Swapping residues in a minibinder against a Brevibacillus DUF600 protein

The target was a DUF600 family protein from Brevibacillus, or possibly one domain of it, and the binder was a 68-residue helical minibinder.

Target sequence: MNIWEALSNLQKHQMLEGIAKDNEYVQEVYIRWFNGNLYYCEYDGFPTEKFDADIQTLKLYDWSYINLPEYTYVYFKQAYDWLNFGGEIELEIDDKIVAFNSKNLDEKLTWRKIFEGEWRIKN

Starting binder: MIEIDDILKKLIAQYSEEKGGRPVDLGSAEDKEELLRFLEDMREKMRDVFSEEDLEVLEELIEEVKRL

Predicted complex (target, then binder):
Amino acid sequence: MNIWEALSNLQKHQMLEGIAKDNEYVQEVYIRWFNGNLYYCEYDGFPTEKFDADIQTLKLYDWSYINLPEYTYVYFKQAYDWLNFGGEIELEIDDKIVAFNSKNLDEKLTWRKIFEGEWRIKN
Amino acid sequence: MIEIDDILKKLIAQYSEEKGGRPVDLGSAEDKEELLRFLEDMREKMRDVFSEEDLEVLEELIEEVKRL
């Protein structure tokens, strides 16, 4: 489908996969919603850069929908922004998974957890 | 034992990776303002979640970024 149709119907639990129409050597392009904005992302949903709406380039691709995974691993700053937008985040550290949300703040935040933990957002 | 400069370097490195490996330059007003906004927002919203020691480190980080 074309980029306009694809963007119009993109749901929050999905990402777009773009495959170049006539060039098998051009790498796939992925687009998702992240905190109310469109982002280019990796195949696992990791947001890389805000979508810049270069429609002329994007017309060279065929677009389809792919479901996002249940979780996307992100850096702490990205997880923090997701939490502020009302999203759910988790921390994986010391072989444990800890949920951080507005309803369960029993776990203290430390700089060790920020940099040594693996953060993920629930899509 | 947590060194402010070490934490700042880690934040800058992580911020650069979030931008696809683009070098982050705190001499740039845009990069500096974005980092400062993030830190100040954490101070406001995560005050009760941080340990007292780590909150003091956050305050020092904010002041250090302002001086850059």
């Amino acid at each position: 489908m074309n980029i306009w149709e694809a963007l119009s119907n993109l749901q929050k639990h999905q990402m777009l996969e773009g495959i170049a129409k006539d060039n098998e050597y051009v790498q796939e392009v992925y687009i998702r919603w992240f905190n109310g904005n469109l982002y280019y992302c990796e195949y696992d949903g990791f947001p890389t850069e805000k979508f810049d709406a270069d429609i002329q380039t994007l017309k060279l691709y065929d677009w389809s929908y792919i479901n996002l995974p249940e979780y996307t691993y992100v850096y702490f700053k990205q997880a923090y922004d997701w939490l502020n937008f009302g999203g759910e985040i988790e921390l994986e550290i010391d072989d444990k998974i800890v949920a951080f949300n507005s309803k369960n703040l029993d776990e203290k935040l430390t700089w060790r957890k920020i940099f040594e933990g693996e953060w993920r957002i629930k899509n | 034992m947590i060194e402010i400069d070490d934490i700042l370097k880690k934040l800058i490195a992580q911020y650069s990776e979030e931008k696809g490996g683009r070098p982050v330059d705190l001499g740039s007003a845009e990069d500096k303002e974005e980092l400062l906004r993030f830190l100040e927002d954490m101070r406001e919203k995560m005050r009760d979640v941080f340990s007292e020691e780590d909150l003091e480190v956050l305050e020092e980080l904010i002041e250090e970024v302002k001086r850059l």

The site consisted of two largely aromatic patches on the target, one around Y75, F76, K77 and Y80 and the other around W111, I114 and F115, with the K108 to T110 loop alongside. All structures and outcomes here were computed, by predicting each complex and assessing its interface, and none were measured. Each mutant was built on and compared with the best design so far, called the reference. Swaps always refer to the binder.

1. The first mutant combined Q14A, D48N and D54M. Q14 had rested on target Y75, D48's backbone had hydrogen bonded to target K108, and D54 had touched target T110 and hydrogen bonded to W111. Predicted affinity decreased sharply, so the starting design remained the reference. The model found no reliable placement for the mutant. Losing D54's polar side chain was a plausible cause, though the swaps could not be separated.

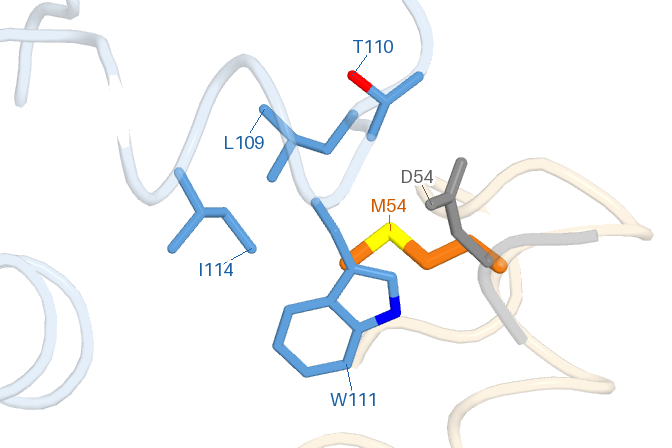
D54M beside target L109, T110, W111 and I114, with the old side chain gray, the new one orange and target residues blue. In every panel, a dashed line is a polar contact in that particular model; the discussion ignores those that don't recur across predictions.

2. Next came K10W, M42L and V49F. K10 had touched target F115, M42 target F76 and Y80, and V49 target L105 and L109. This was a poorer predicted binder and was dropped. W10 added target I114 and L42 kept its partners, while F49 held its backbone bond to L109 but stopped packing there. Binder M46 gained target L83, but binder L11 lost W111 and F115, suggesting that the bulkier rings had displaced useful packing.

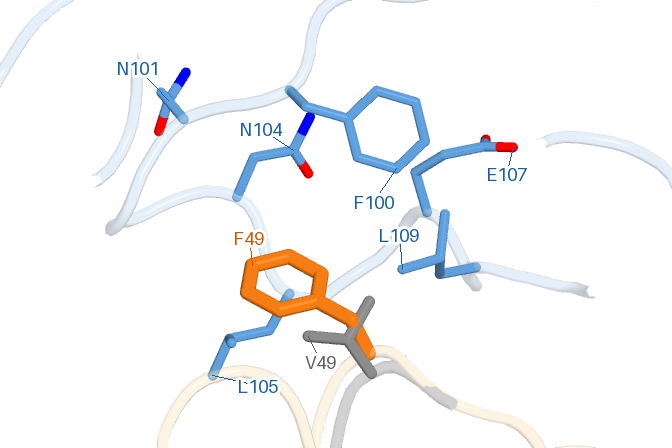
V49F with target F100, N101, N104, L105, E107 and L109.

3. D41V changed a helix 2 residue that had packed on target Y80 and hydrogen bonded to both Y80 and N84. By the model, the mutant was far less likely to bind. No dependable complex emerged. Valine cannot make side-chain hydrogen bonds and is a weak helix former, and either could have mattered.

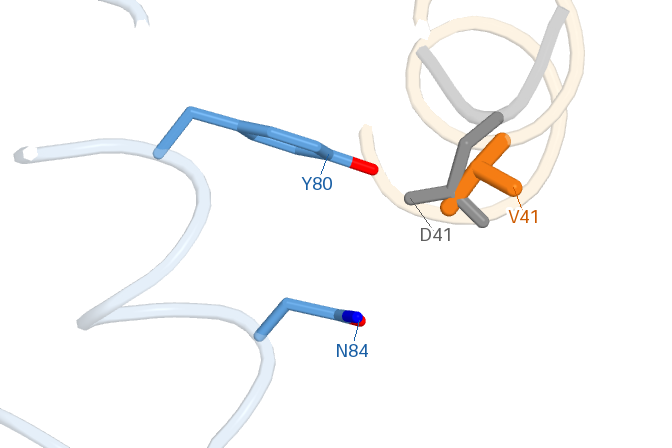
D41V next to target Y80 and N84.

4. K10R, E18P and L39I went in together. K10 had contacted target F115, E18 had lain against target Y75, K77 and Q78, and L39 had only grazed target W111. The mutant badly underperformed in silico, and its position on the target was uncertain. Proline lacks the backbone NH that a helix needs, making E18P the natural suspect, but it was not tested alone.

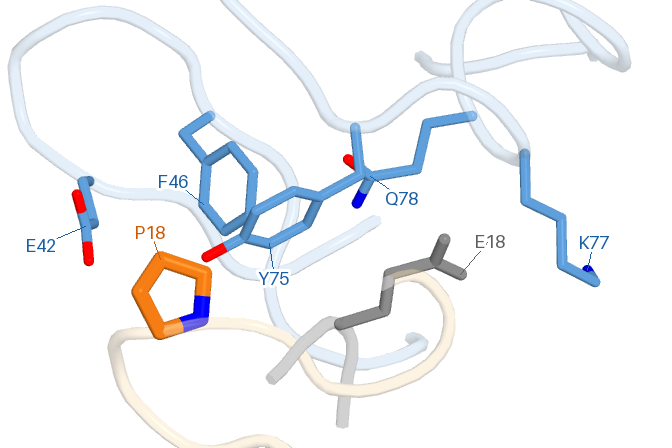
E18P overlaid on the reference pose, with target E42, F46, Y75, K77 and Q78.

5. This mutant carried F38Y, L39M and L58V. F38 had packed on target F76, K77 and Y80, while L58 had touched target W111 and L39 had brushed it. The modelled interaction got much weaker, leaving no trustworthy contacts to inspect. A hydroxyl at 38 may have been awkward to bury, or valine at 58 too short to reach the tryptophan.

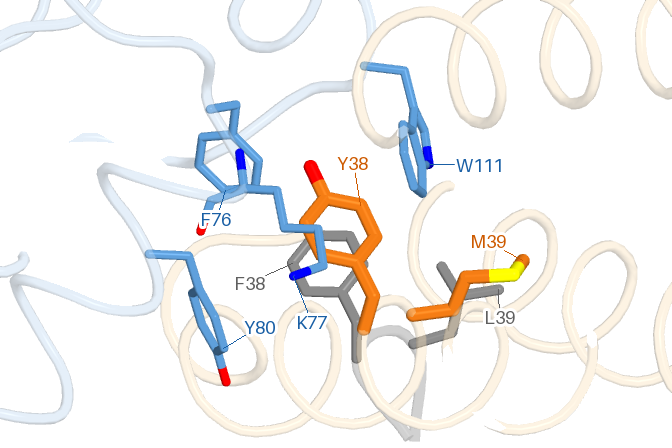
F38Y and L39M superimposed on the reference pose, near target F76, K77, Y80 and W111.

6. Q14F, S51D and L61A altered a contact with target Y75, a residue whose backbone had bonded to target L109, and a contact with target W111, respectively. The result was a much poorer predicted binder, which the model could not place with confidence. Alanine could have left a gap beside W111, or phenylalanine could have crowded Y75.

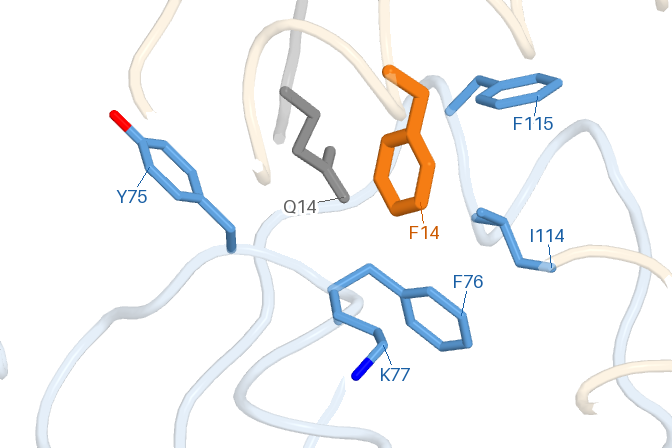
Q14F among target Y75, F76, K77, I114 and F115.

7. The swaps here were K19P, M46I and V49I. K19 had made no lasting target contact, M46 had touched target Y80, and V49 target L105 and L109. Predicted affinity decreased, and the reference stood. I46 kept Y80, I49 kept L109 but lost L105, and P19 met target F46 and T48. Binder Q14 moved from target Y75 to F115, and binder E18 lost target Q78, perhaps because proline had distorted helix 1.

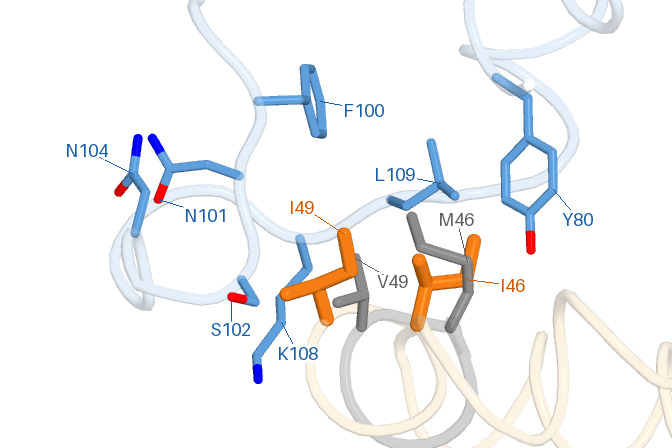
V49I and M46I with target Y80, F100, N101, S102, N104, K108 and L109.

8. V24I added a carbon to a loop residue that had made no consistent contact with the target. Predicted affinity was essentially unchanged, and the swap was not kept. Isoleucine also stayed clear of the interface, which probably explained the indifference.

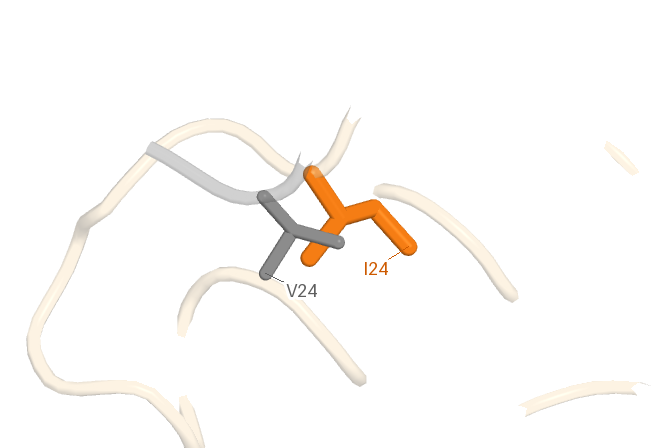
V24I, with no target residue near enough to draw.

9. K19Y was paired with F38L and L58H. K19 had lacked a regular partner, F38 had sat against target F76, K77 and Y80, and L58 against target W111. The model rated this mutant far less likely to bind and gave no convincing arrangement. A smaller side chain at 38 and a more polar one at 58 could each have eroded hydrophobic packing.

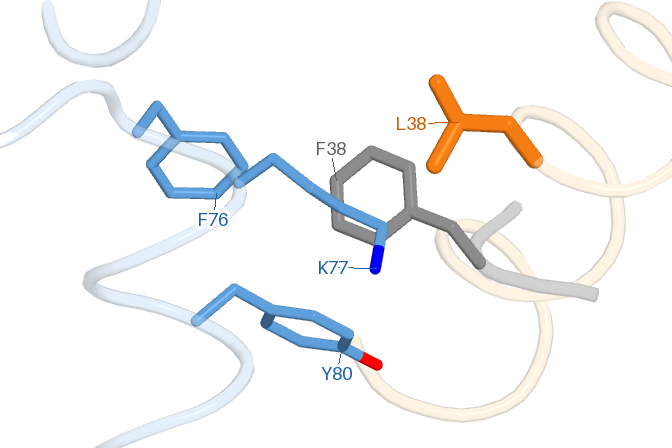
F38L facing target F76, K77 and Y80.

10. M42L was now tried alone, at a residue that had packed on target F76 and Y80 and made a backbone hydrogen bond to Y80. It performed about as well in silico and was not adopted. Leucine kept the packing without that bond, while binder Q14 gained target F115 and binder V49 lost target L105. Either hydrophobic side chain seemed adequate, which pointed to K10W, V49F or the combination as the trouble in mutant 2.

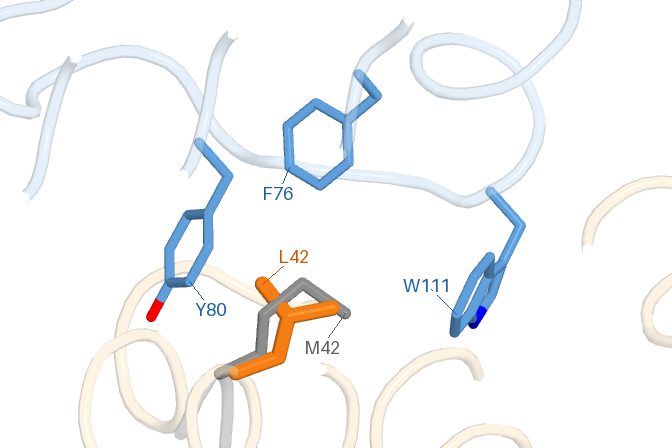
M42L alongside target F76, Y80 and W111.

11. L11I, V57Y and L58S changed residues that had all touched target W111, with L11 also reaching target F115. Predicted affinity fell steeply, and no credible pose remained. Changing branching, bulk and polarity at once probably disrupted the nonpolar surface around the tryptophan.

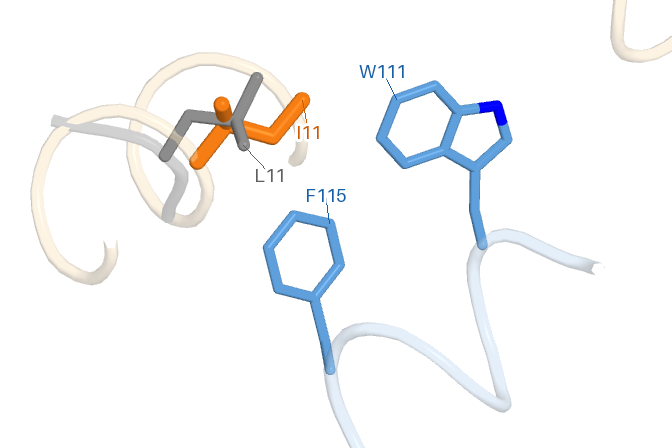
L11I laid onto the reference pose, with target W111 and F115.

12. D54F put an aromatic ring where aspartate had touched target T110 and W111 and hydrogen bonded to W111's backbone. The modelled interaction weakened greatly, with no well-defined complex. W111 lies at the start of a target helix, where backbone NH groups are often exposed. Aspartate suits such a spot, whereas phenylalanine has no side-chain acceptor to offer.

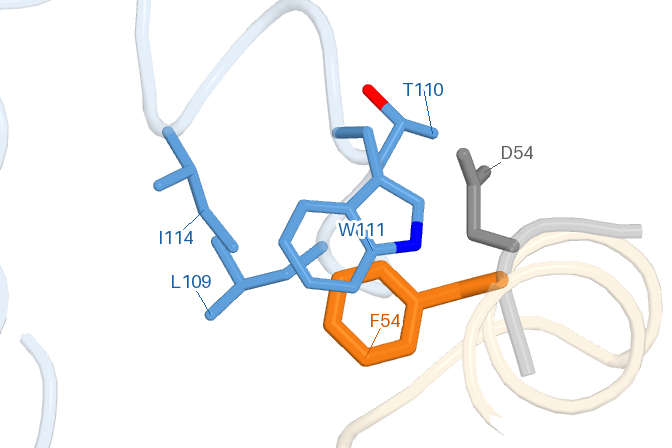
D54F against target L109, T110, W111 and I114.

13. M46V shortened a loop residue that had leaned on target Y80. It was a far poorer predicted binder. V46 had no stable target contact, binder D48 and V49 lost their backbone bonds to target K108 and L109, and binder L11 left target W111. Binder I2 and M42 met W111 instead, and binder E18 came near the like-charged target D81. Since isoleucine had still touched Y80 in mutant 7, valine may have been too short to anchor the loop.

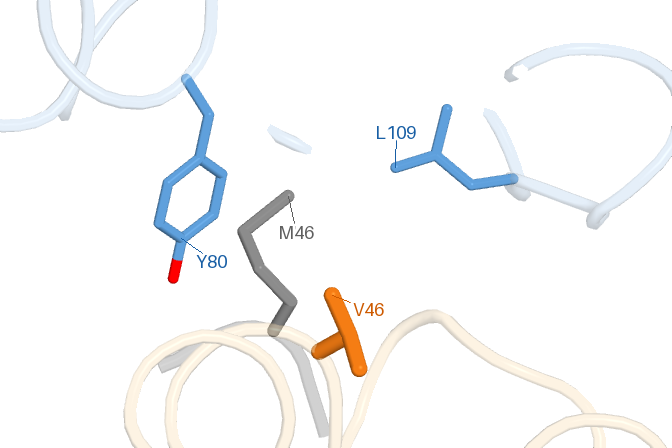
M46V with target Y80 and L109.

14. L58R replaced a helix 3 leucine that had packed on target W111. The mutant underperformed by a wide margin in silico and could not be positioned reliably. Arginine can stack on tryptophan, but here a long, charged side chain apparently could not stand in for compact hydrophobic packing. The earlier valine, histidine and serine swaps, though confounded, fitted a preference for leucine.

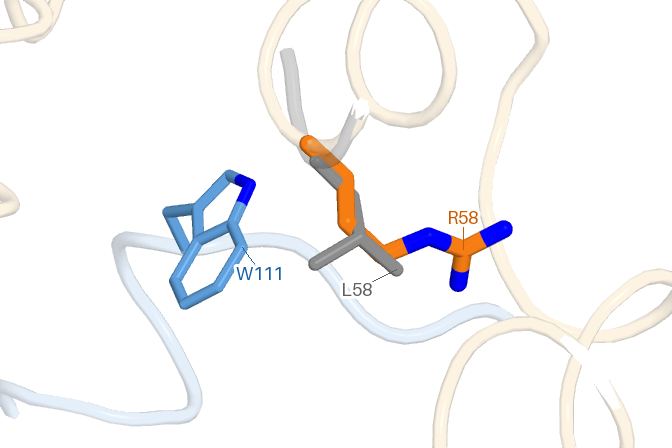
L58R beside target W111.

15. D54I returned to the aspartate that had contacted target T110 and bonded to W111. By the model, binding became much less likely, and the pose was unresolved. With methionine and phenylalanine faring similarly, the common factor seemed to be loss of the carboxylate, whatever the replacement's shape.

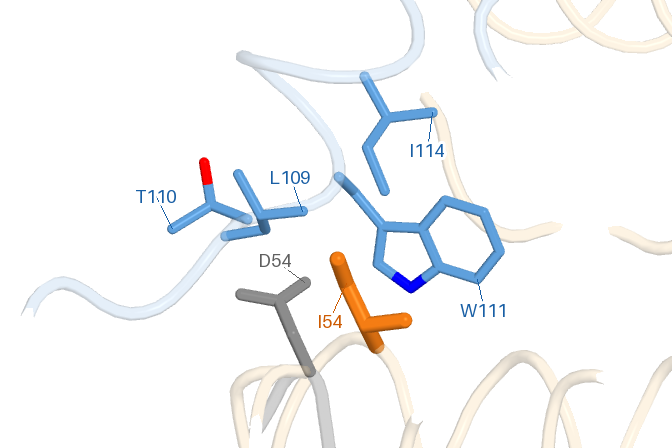
D54I near target L109, T110, W111 and I114.

16. E18N, F38W and D41L came as a set. E18 had touched target Y75, K77 and Q78, F38 target F76, K77 and Y80, and D41 had bonded to target Y80 and N84. There was a large decrease in predicted affinity, with no believable binding geometry. Like valine, leucine removed D41's side-chain hydrogen bonding, which may have been enough whatever the other swaps did.

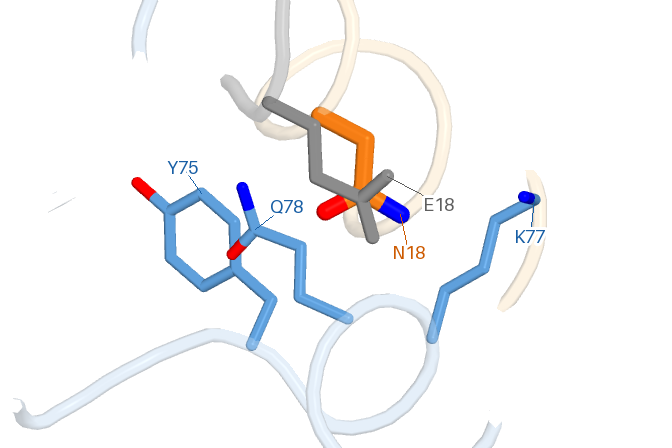
E18N with target Y75, K77 and Q78.

17. F38W reappeared with F50Y and D54I. F38 had faced target F76, K77 and Y80, F50 target L109, W111 and I114, and D54 target T110 and W111. The modelled interaction was far weaker and its structure uncertain. D54I had done that alone, so little could be inferred about the aromatic swaps.

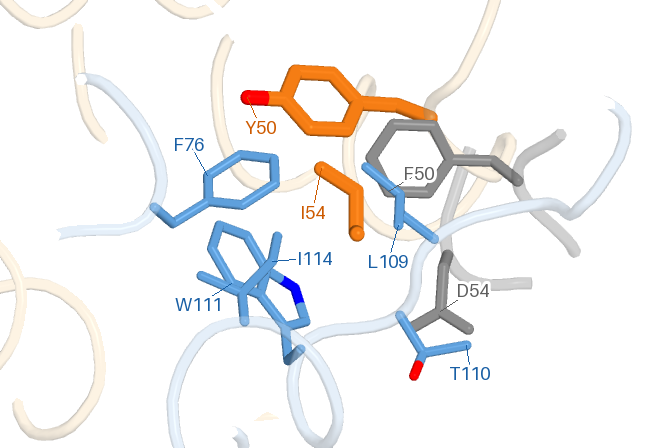
D54I and F50Y with target F76, L109, T110, W111 and I114.

18. This mutant combined I7V, S51E and E64K. I7 had packed on target W111 and F115, S51 had made a backbone bond to target L109, and E64 had had no persistent contact. Predicted affinity increased, and the mutant became the reference. V7 kept both partners and K64 stayed off the target. E51 retained the backbone bond and added packing on target K108 and T110, although binder V49 stopped packing on L109. Glutamate's reach, and perhaps its charge near a lysine, offered an explanation, but no swap was isolated.

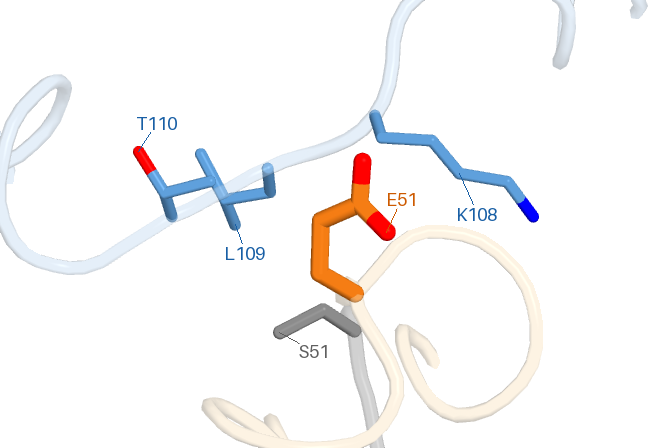
S51E along target K108, L109 and T110.

19. E18M was made on that new reference, in which E18 had touched target K77 and Q78. It outperformed the reference in silico and was kept. M18 held both contacts and also packed on target Y75. Methionine's flexible, nonpolar side chain probably suited the tyrosine ring and the lysine's hydrocarbon stem better than a carboxylate did.

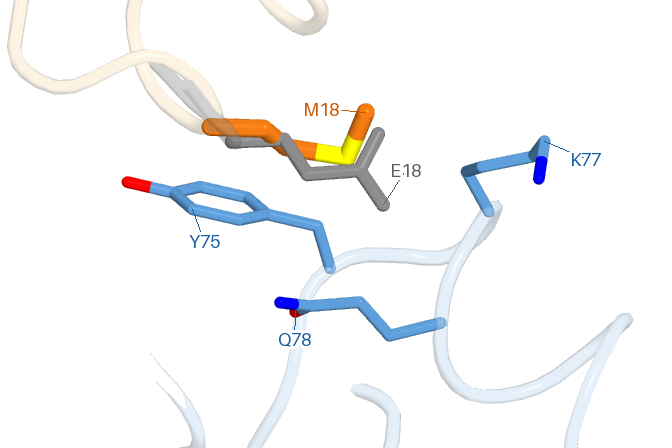
E18M against target Y75, K77 and Q78.

The best design overall was mutant 19, carrying I7V, E18M, S51E and E64K. It was a far better predicted binder than the start, with a confidently modelled interface.

Final binder: MIEIDDVLKKLIAQYSEMKGGRPVDLGSAEDKEELLRFLEDMREKMRDVFEEEDLEVLEELIEKVKRL

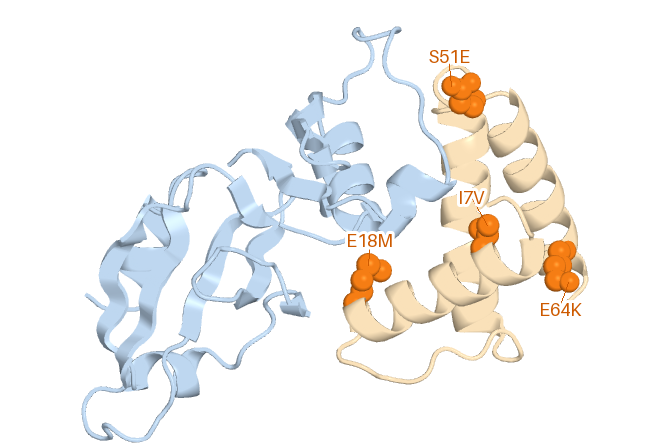
The final complex, with the target pale blue, the binder pale orange and side chains that differ from the start as orange spheres.

For this target, the predictions favored hydrophobic cover over both aromatic patches, held by precisely placed polar groups. Binder V7, L11, F50, V57, L58 and L61 surrounded target W111, while binder F38, M42 and M46 covered target Y80. Single swaps supported leucine at 58, a long nonpolar side chain at 46, methionine or leucine at 42, and methionine over glutamate at 18. Evidence for the other hydrophobic positions came only from contacts and combined swaps.

The favored polar anchors were binder D41, bonded to target Y80 and N84, and binder D54, bonded to target W111. The binder's loop also made backbone bonds to target K108 and L109, with glutamate at 51 a promising but unisolated choice. The predictions argued against hydrophobic replacements for either aspartate, arginine at 58, valine at 46 and, less certainly, proline in helix 1.